Designing a minibinder against SsgA

A tryptophan near the end of the target's chain lends its broad aromatic ring to a site where greasy side chains lie among acidic ones. The target is SsgA, a sporulation and cell division protein from Streptomyces, and the binder is a three-helix protein of 75 residues. None of these binders has been made or tested, so structures and outcomes alike are computed.

The target sequence: MGQEKPYAGAREAIWWTEAMLQRDGVSLRVVTSFHYTSQDPYAARITFHPDPEEKTGIPWFVERDLLTAGMRARAGAGDVQAWPAPGPAGDPCVMLQIGPSSGRALFRIDAPELREWLTLTHSLVPPGEEAAHVDWRPLERLLAEQA

The starting binder: MSDEGLSSPQRRERRAERQIAELLRRATGEEPPRQDVIALLRVLRMIANGVTDIPEAAYGSPVVREVGLSVLRAQ

A model of the two together, with the target as the first chain:
């Protein structure tokens, strides 16, 4: 994979990689970033860059726990699902299916590198401690307005 | 009632989830699946923090999108 190792700052972990888009029996390399911030501790922002000349990628918000669970077994329902699978050389991979039924995409991601990045995110915010990293006040005000 | 070991932030999360389930229930007339509660929680947190260009993918389902856009328009 033509990718840089994941790294973490004080409140974020960023990993650049190439996800392999699976389409009609063909695999296409898509530059992809995985971004995690302790300020949004439940989610990973996965951004796909199918056109490297285009600055703006296609972002998706995926639950961190869905990615963790998807490394072991099929996880998720609806527009995002993940599951383990062997790659072409028998190497461990995670499949990530993203999108509504009208426009689903299937990506193959290197499992060891995803695990390394998830481990970095867990060092920032341990699983189960996410709520302590959220400022709930803005949401609480918004929800009060909807009553 | 006992919090059963929940921290203060976890109690706030649980309360927010119940309120979000209520919004979804009002929109559909049915008990929402947990995935819709989680997705709408994510969307409403974005809206509450001033995000106005919410990626389509963040919604996760048509009903979450409908409710989320309704809340966004009310802002």
């Amino acid at each position: 994979m033509g990718q840089e190792k994941p790294y973490a700052g004080a409140r974020e972990a960023i990993w650049w990689t190439e996800a392999m888009l699976q389409r009609d029996g063909v695999s296409l390399r898509v530059v992809t970033s995985f971004h995690y911030t302790s300020q949004d501790p439940y989610a990973a922002r996965i951004t796909f860059h199918p056109d490297p000349e285009e600055k703006t990628g296609i972002p998706w918000f995926v639950e961190r726990d869905l990615l963790t669970a998807g490394m072991r077994a099929r996880a998720g329902a609806g527009d995002v699902q993940a599951w383990p699978a062997p790659g072409p050389a028998g190497d461990p991979c995670v499949m990530l299916q993203i999108g509504p039924s009208s426009g689903r995409a299937l990506f193959r991601i290197d499992a060891p590198e995803l695990r390394e990045w998830l481990t970095l995110t867990h060092s920032l915010v341990p699983p189960g401690e996410e709520a302590a990293h959220v400022d709930w006040r803005p949401l609480e005000r918004l929800l009060a307005e909807q009553a | 009632m006992s919090d059963e070991g929940l921290s203060s932030p976890q109690r706030r999360e649980r309360r927010a989830e119940r309120q979000i389930a209520e919004l979804l229930r009002r929109a559909t007339g049915e008990e929402p699946p947990r995935q819709d509660v989680i997705a709408l929680l994510r969307v409403l947190r974005m809206i509450a923090n001033g995000v106005t260009d919410i990626p389509e993918a963040a919604y996760g389902s048509p009903v979450v999108r409908e409710v989320g856009l309704s809340v966004l328009r009310a802002q």

Does the binder lose affinity with serine in place of Ala57? No, it is predicted to gain affinity. This loop alanine rests against the target's Trp60. Serine keeps that contact and adds a hydrogen bond to the backbone of the target's Pro59, which probably explains the gain. The substitution is carried forward.

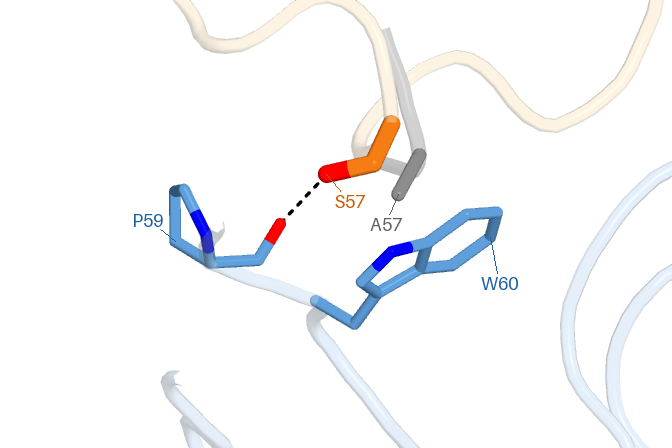
Serine in place of Ala57 beside Pro59 and Trp60, with the old side chain gray, the new one orange and the target's residues blue. These views use one predicted model apiece and draw its polar contacts as dashes; only those that persist from model to model count as bonds in the text.

What verdict describes binding with isoleucine in place of Met46? Decline, by prediction. From the binder's second helix, methionine reaches the target's Phe61, whereas isoleucine finds no lasting partner. The shorter, branched side chain seems unable to span the gap, and methionine stays.

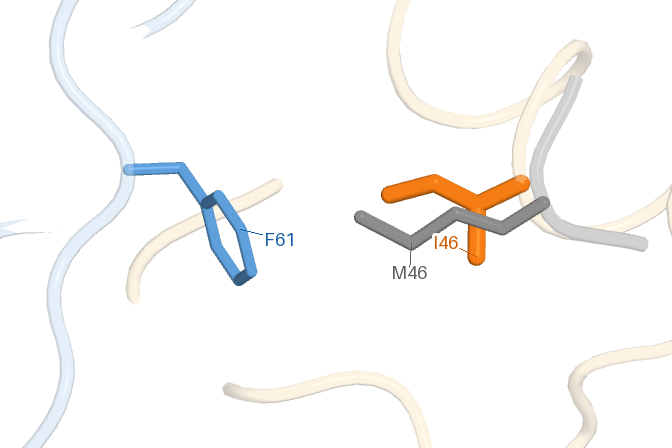
Isoleucine in place of Met46, with the target's Phe61.

How do tyrosine in place of Pro9 and lysine in place of Leu44 look for binding? Very poor; predicted binding deteriorates sharply. Pro9, in the first helix, lies against the target's Ala131 and Ala132, and Leu44, in the second, against its Leu142. The new design cannot be placed reliably, so its contacts are unknown. A bulky ring or a charge beside leucine could be responsible, and neither is kept.

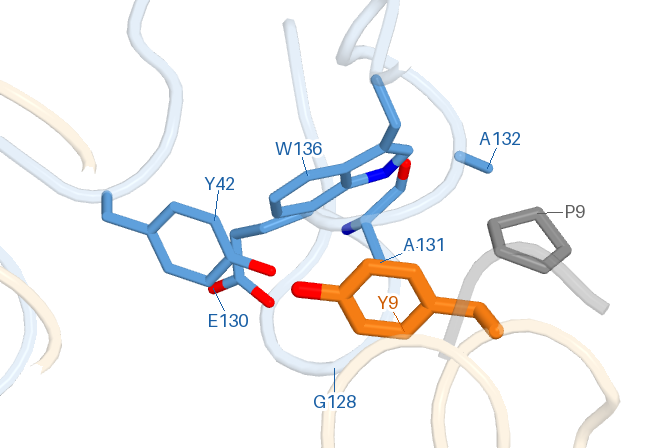
Tyrosine in place of Pro9, laid onto the earlier pose near the target's Ala131, Ala132 and Trp136.

How is binding affected by leucine in place of Arg42 and histidine in place of Arg45? Negatively, in the prediction. On the second helix, Arg42 gives up the target's Phe61 and a salt bridge with its Glu63, leaving leucine against its Ala43. Histidine only grazes the target's Gln39, Asp40, Val134 and Leu139, all of which Arg45 engages. A new contact between the binder's Ala16 and the target's Trp136 apparently cannot compensate, and the design is set aside.

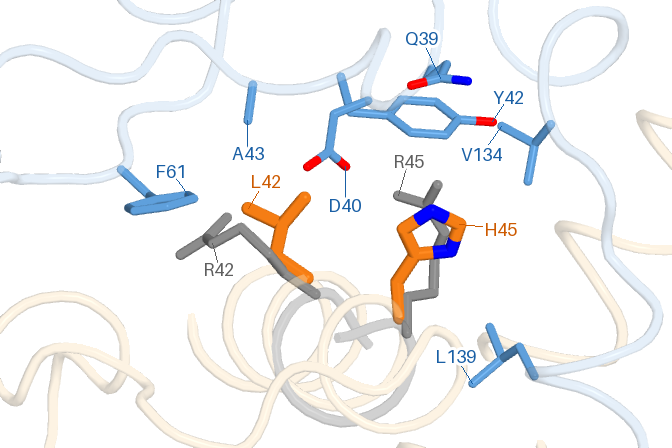
Leucine in place of Arg42 and histidine in place of Arg45, with the target's Asp40, Ala43, Phe61, Val134 and Leu139.

Does the binder lose affinity with arginine in place of both Glu13 and Ile20? Yes, the predicted loss is large. In the first helix, Glu13 hydrogen-bonds to the target's Tyr42 and leans on its Trp136, while Ile20 meets its Leu143. No dependable arrangement emerges with the arginines. Long, positive side chains may suit either spot badly, but we cannot tell which, and both are dropped.

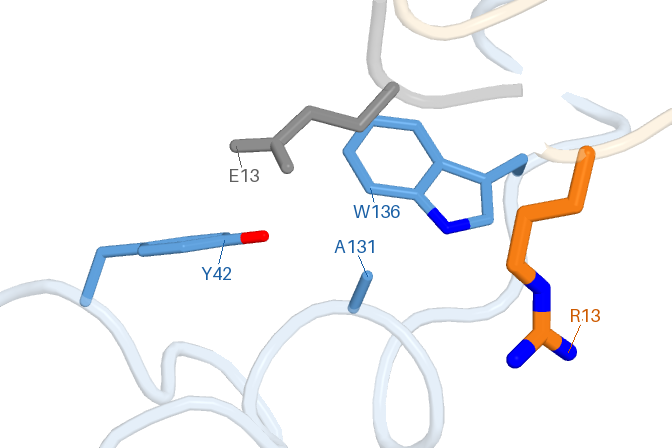
Arginine in place of Glu13, laid onto the earlier pose beside the target's Tyr42, Ala131 and Trp136.

What is the effect of aspartate in place of Arg15? None, as far as the prediction can tell. This first-helix position loses its salt bridge with the target's Glu140, while the binder's Ala16 gains contact with the target's Trp136. Perhaps the bridge is worth little, or perhaps the changes cancel. The best design so far keeps arginine.

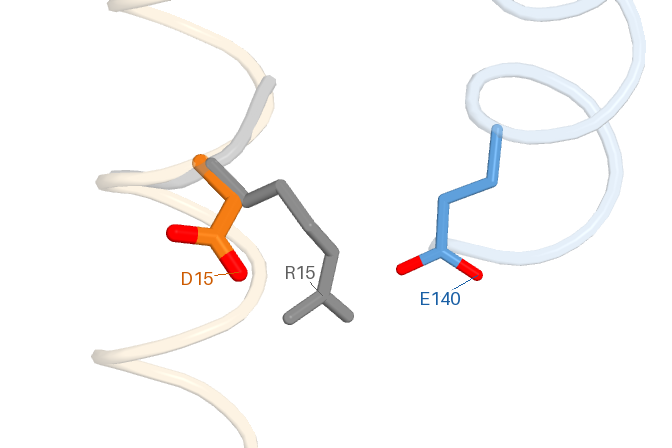
Aspartate in place of Arg15, with the target's Glu140.

How do phenylalanine in place of Gln19 and lysine in place of Gly60 look? Unremarkable, with predicted binding about the same. Phenylalanine, in the first helix, meets the target's Leu143 as glutamine does, and the loop lysine hydrogen-bonds to the backbone of its Phe61. However, the binder's Ile20 and Leu23 let go of the target's Leu143 and Gln146, possibly offsetting any benefit. Neither substitution is adopted.

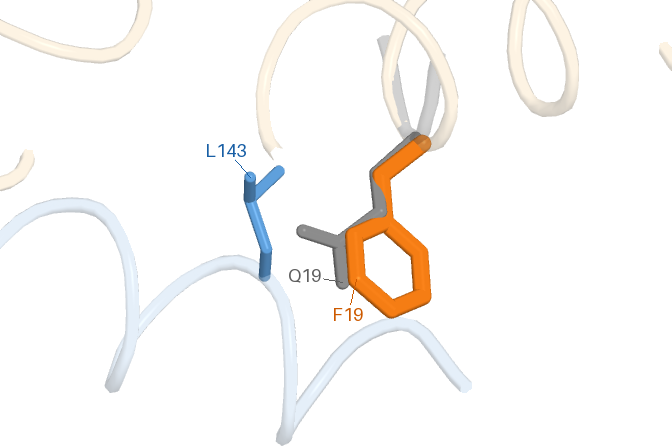
Phenylalanine in place of Gln19, with the target's Leu143.

How is binding affected by leucine in place of Arg45? Positively, the prediction says. Leucine surrenders a salt bridge with the target's Asp40 and a hydrogen bond to its Gln39 backbone, yet stays against its Val134 and Leu139. That greasy pair plausibly prefers a hydrocarbon neighbour to charged arginine or polar histidine.

The wider interface shifts too. The binder's Ala16 reaches the target's Trp136, and its Glu13 meets the target's Ala131 while nearing the similarly charged Glu130. The binder's Leu23, Arg42 and Met46 lose their respective links to Gln146, Glu63 and Phe61, so the methionine contact appears dispensable here. With Ser57 and Leu45, this becomes the best design so far.

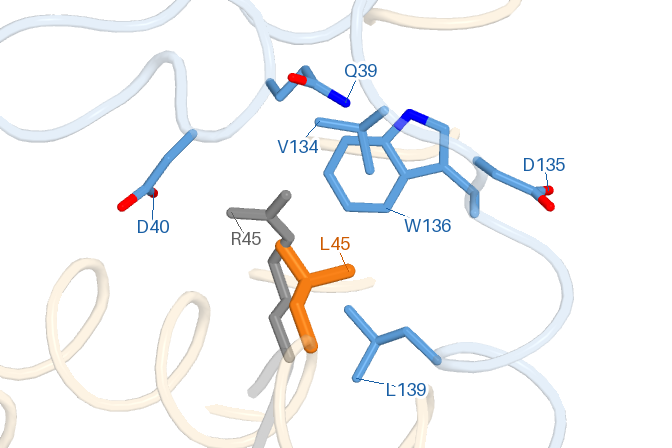
Leucine in place of Arg45, with the target's Gln39, Asp40, Val134 and Leu139.

Does asparagine in place of Gly60 cost affinity? No, predicted affinity is preserved. The loop glycine hardly reaches the target's Asp79, whereas with asparagine the two backbones share a hydrogen bond. Such a bond may do little more than replace one with water, and glycine remains.

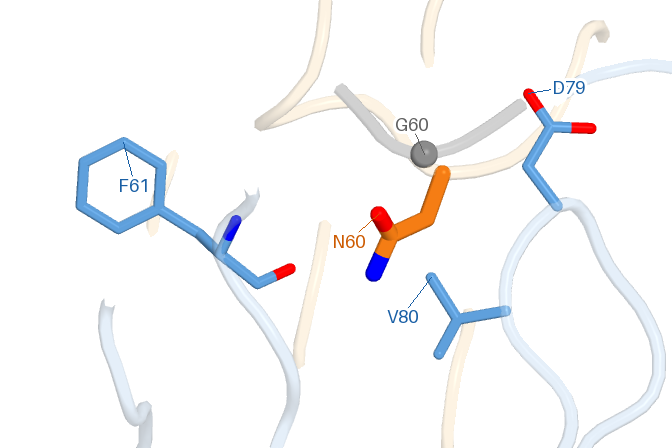
Asparagine in place of Gly60, with the target's Phe61, Asp79 and Val80.

Which word sums up valine in place of Leu41 together with leucine in place of Arg42? Decline, and the predicted fall is steep. Leu41, in the second helix, spans the target's Tyr42 and Trp136, but the shorter valine holds only the tryptophan. The binder's Arg42 now pairs with the target's Asp40 and lies along its Tyr42, Ala43 and Phe61; leucine retains just Tyr42. The binder's Ile38 also leaves that tyrosine. Poorer coverage of the aromatic rings is a likely cause, and both substitutions are discarded.

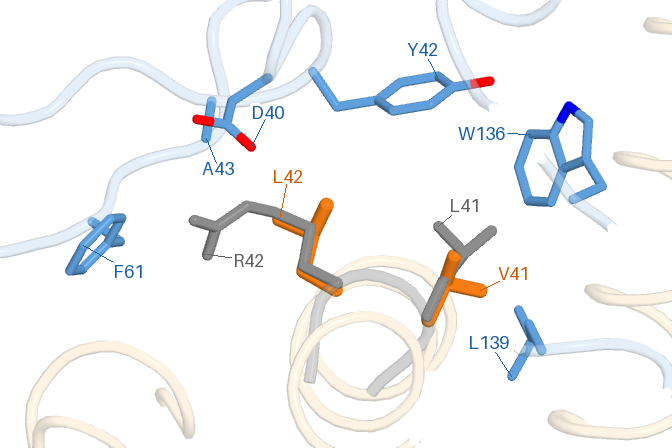
Valine in place of Leu41 and leucine in place of Arg42, with the target's Asp40, Tyr42, Phe61 and Trp136.

How does binding look with valine in place of Gln35 and glutamate in place of Leu41? Poor; it is predicted to weaken greatly. Gln35, in the second helix, touches the target's Gly76 and hydrogen-bonds to the backbone of its Ala77 and Val80, while valine merely brushes Ala77. Glutamate keeps the target's Trp136 but loses its Tyr42. The binder's Ala16 and Ile38 also slip off these rings, although Met46 regains the target's Phe61. Lost hydrogen bonds and a charge among aromatics may both contribute, and the pair is rejected.

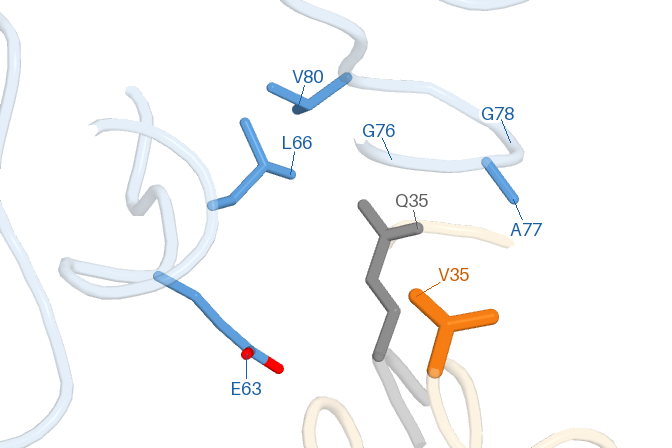
Valine in place of Gln35, with the target's Gly76, Ala77 and Val80.

How is binding affected by glutamate in place of Ala58 and isoleucine in place of Val71? Favorably, as modelled. The loop alanine scarcely meets the target's Phe61, whereas glutamate forms a salt bridge with the target's own Arg45. Isoleucine, in the third helix, keeps valine's contacts with the target's Leu142 and Gln146.

Elsewhere, the binder's Pro33 and Arg34 reach the target's Ala77 and Glu63, and its Gln35 trades a bond to the target's backbone at Ala77 for one at Phe61. The binder's Arg42 and Pro55 come off the target's Tyr42 and Phe61. The salt bridge is a tempting explanation, but neither substitution is tried alone. Both join the best design so far.

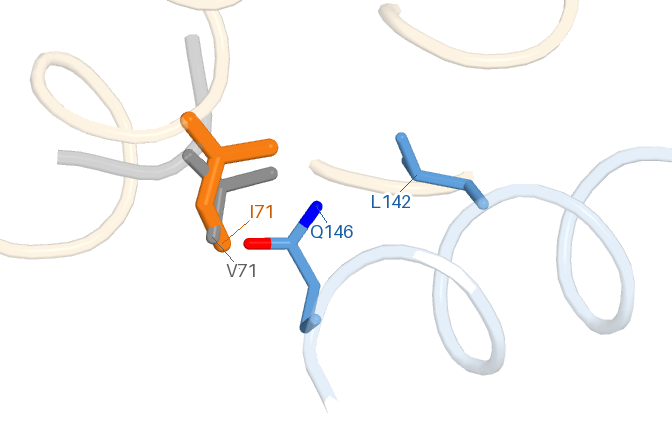
Isoleucine in place of Val71, with the target's Leu142 and Gln146.

Does the binder lose affinity with tyrosine in place of Gln10? No, affinity is expected to hold. The first-helix glutamine hydrogen-bonds to the backbone of the target's Gly128, while tyrosine only skims its Ala131. That bond seems to matter little, but with nothing gained, glutamine stays.

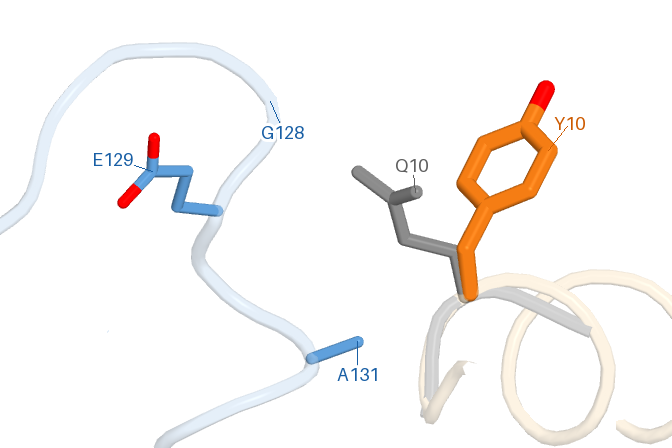
Tyrosine in place of Gln10, with the target's Gly128, Glu129 and Ala131.

What, is the consequence of asparagine in place of Gln35? None, or nearly so, by prediction. The shorter amide loses the bond to the target's Phe61 backbone, yet still bonds to its Glu63 backbone and nestles among its Phe61, Leu66 and Val80. That apparently suffices, though the substitution is not taken up.

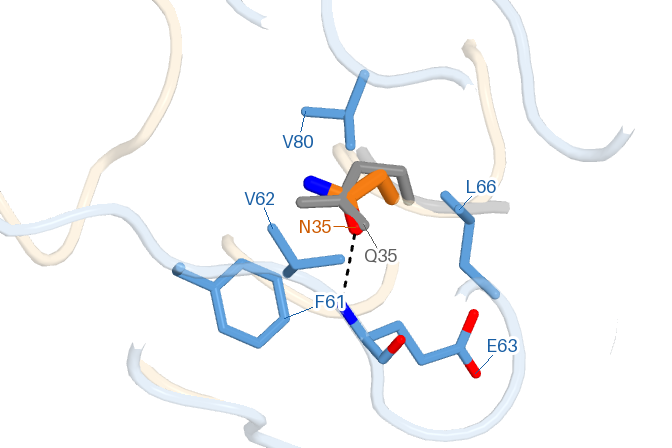
Asparagine in place of Gln35, with the target's Phe61, Glu63, Leu66 and Val80.

How does asparagine in place of Arg34 look for binding? Poor; computed binding falls a long way. This second-helix arginine lies against the target's Glu63 and forms a salt bridge with it, while the short, neutral asparagine holds nothing steadily. The binder's Pro33 leaves the target's Ala77 and its Gln35 leaves Phe61, which its Glu58 now touches. Arginine probably anchors this whole stretch, and it is retained.

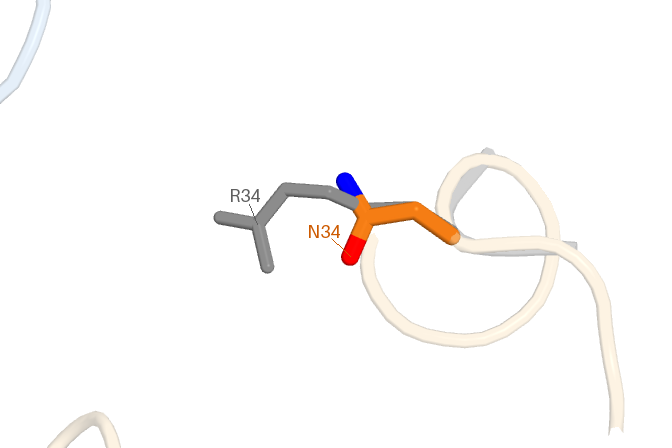
Asparagine in place of Arg34, with the old binder laid onto the new pose and no target residue near enough to draw.

How is binding affected by aspartate in place of Gln10 and proline in place of Glu58? Very negatively, according to the prediction. Aspartate loses the bond to the target's Gly128 and hardly meets its Ala131. Proline rests on the target's Phe61 but forfeits the salt bridge with its Arg45, and the binder's Gln35 loses hold of Phe61. Since tyrosine drops the Gly128 bond harmlessly, likelier causes are the missing bridge, a stiffened loop or a new negative charge near the target's acidic residues. Neither substitution is kept.

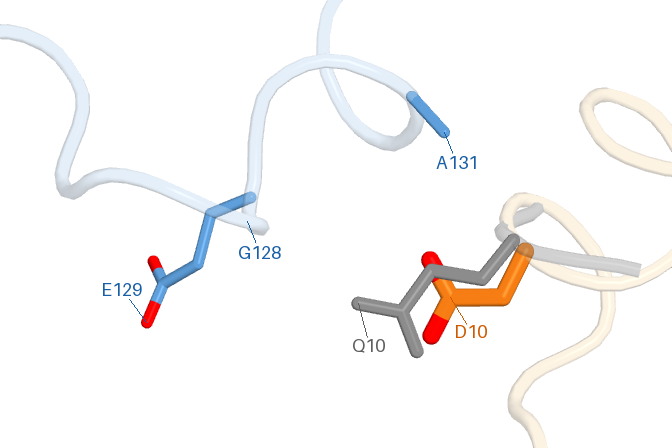
Aspartate in place of Gln10, with the target's Gly128, Glu129 and Ala131.

The best design overall carries Leu45, Ser57, Glu58 and Ile71. It is predicted to bind far better than the starting binder, and its interface is modelled with confidence.

Its sequence: MSDEGLSSPQRRERRAERQIAELLRRATGEEPPRQDVIALLRVLLMIANGVTDIPESEYGSPVVREVGLSILRAQ

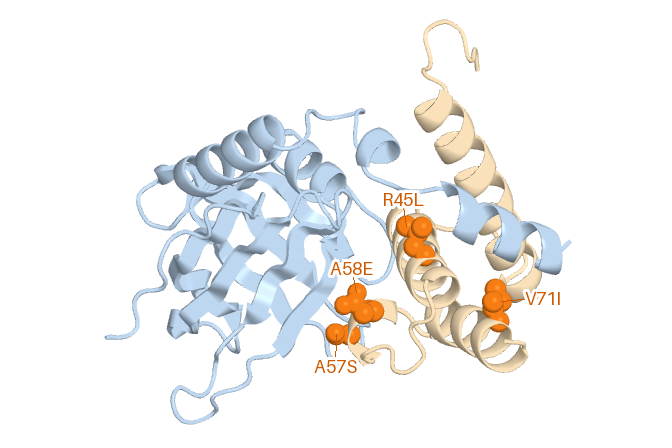
The whole final complex, with the target pale blue, the binder pale orange and the side chains that differ from the start as orange spheres.

So what does SsgA want from a binder? The predictions favor hydrophobic cover over its greasy surface: leucine at binder position 41 across the target's Tyr42 and Trp136, leucine at 45 against its Val134 and Leu139, and nonpolar side chains at 20, 44 and 71 along its Leu142 and Leu143. Of these, only position 45 is tested alone.

Around that surface they favor matched polar groups, most clearly arginine at binder position 34 facing the target's Glu63. Serine suits 57, either amide serves at 35, and paired substitutions support arginine at 42 and glutamate at 58, opposite the target's Asp40 and Arg45. Binder positions 10, 15, 19 and 60 each tolerate some change without gain.

The predictions argue against isoleucine at 46 and, with the blame less certain, against shortening Leu41, putting charges at 20, 41 or 44, reversing the charge at 13, or placing tyrosine at 9, aspartate at 10 or proline at 58.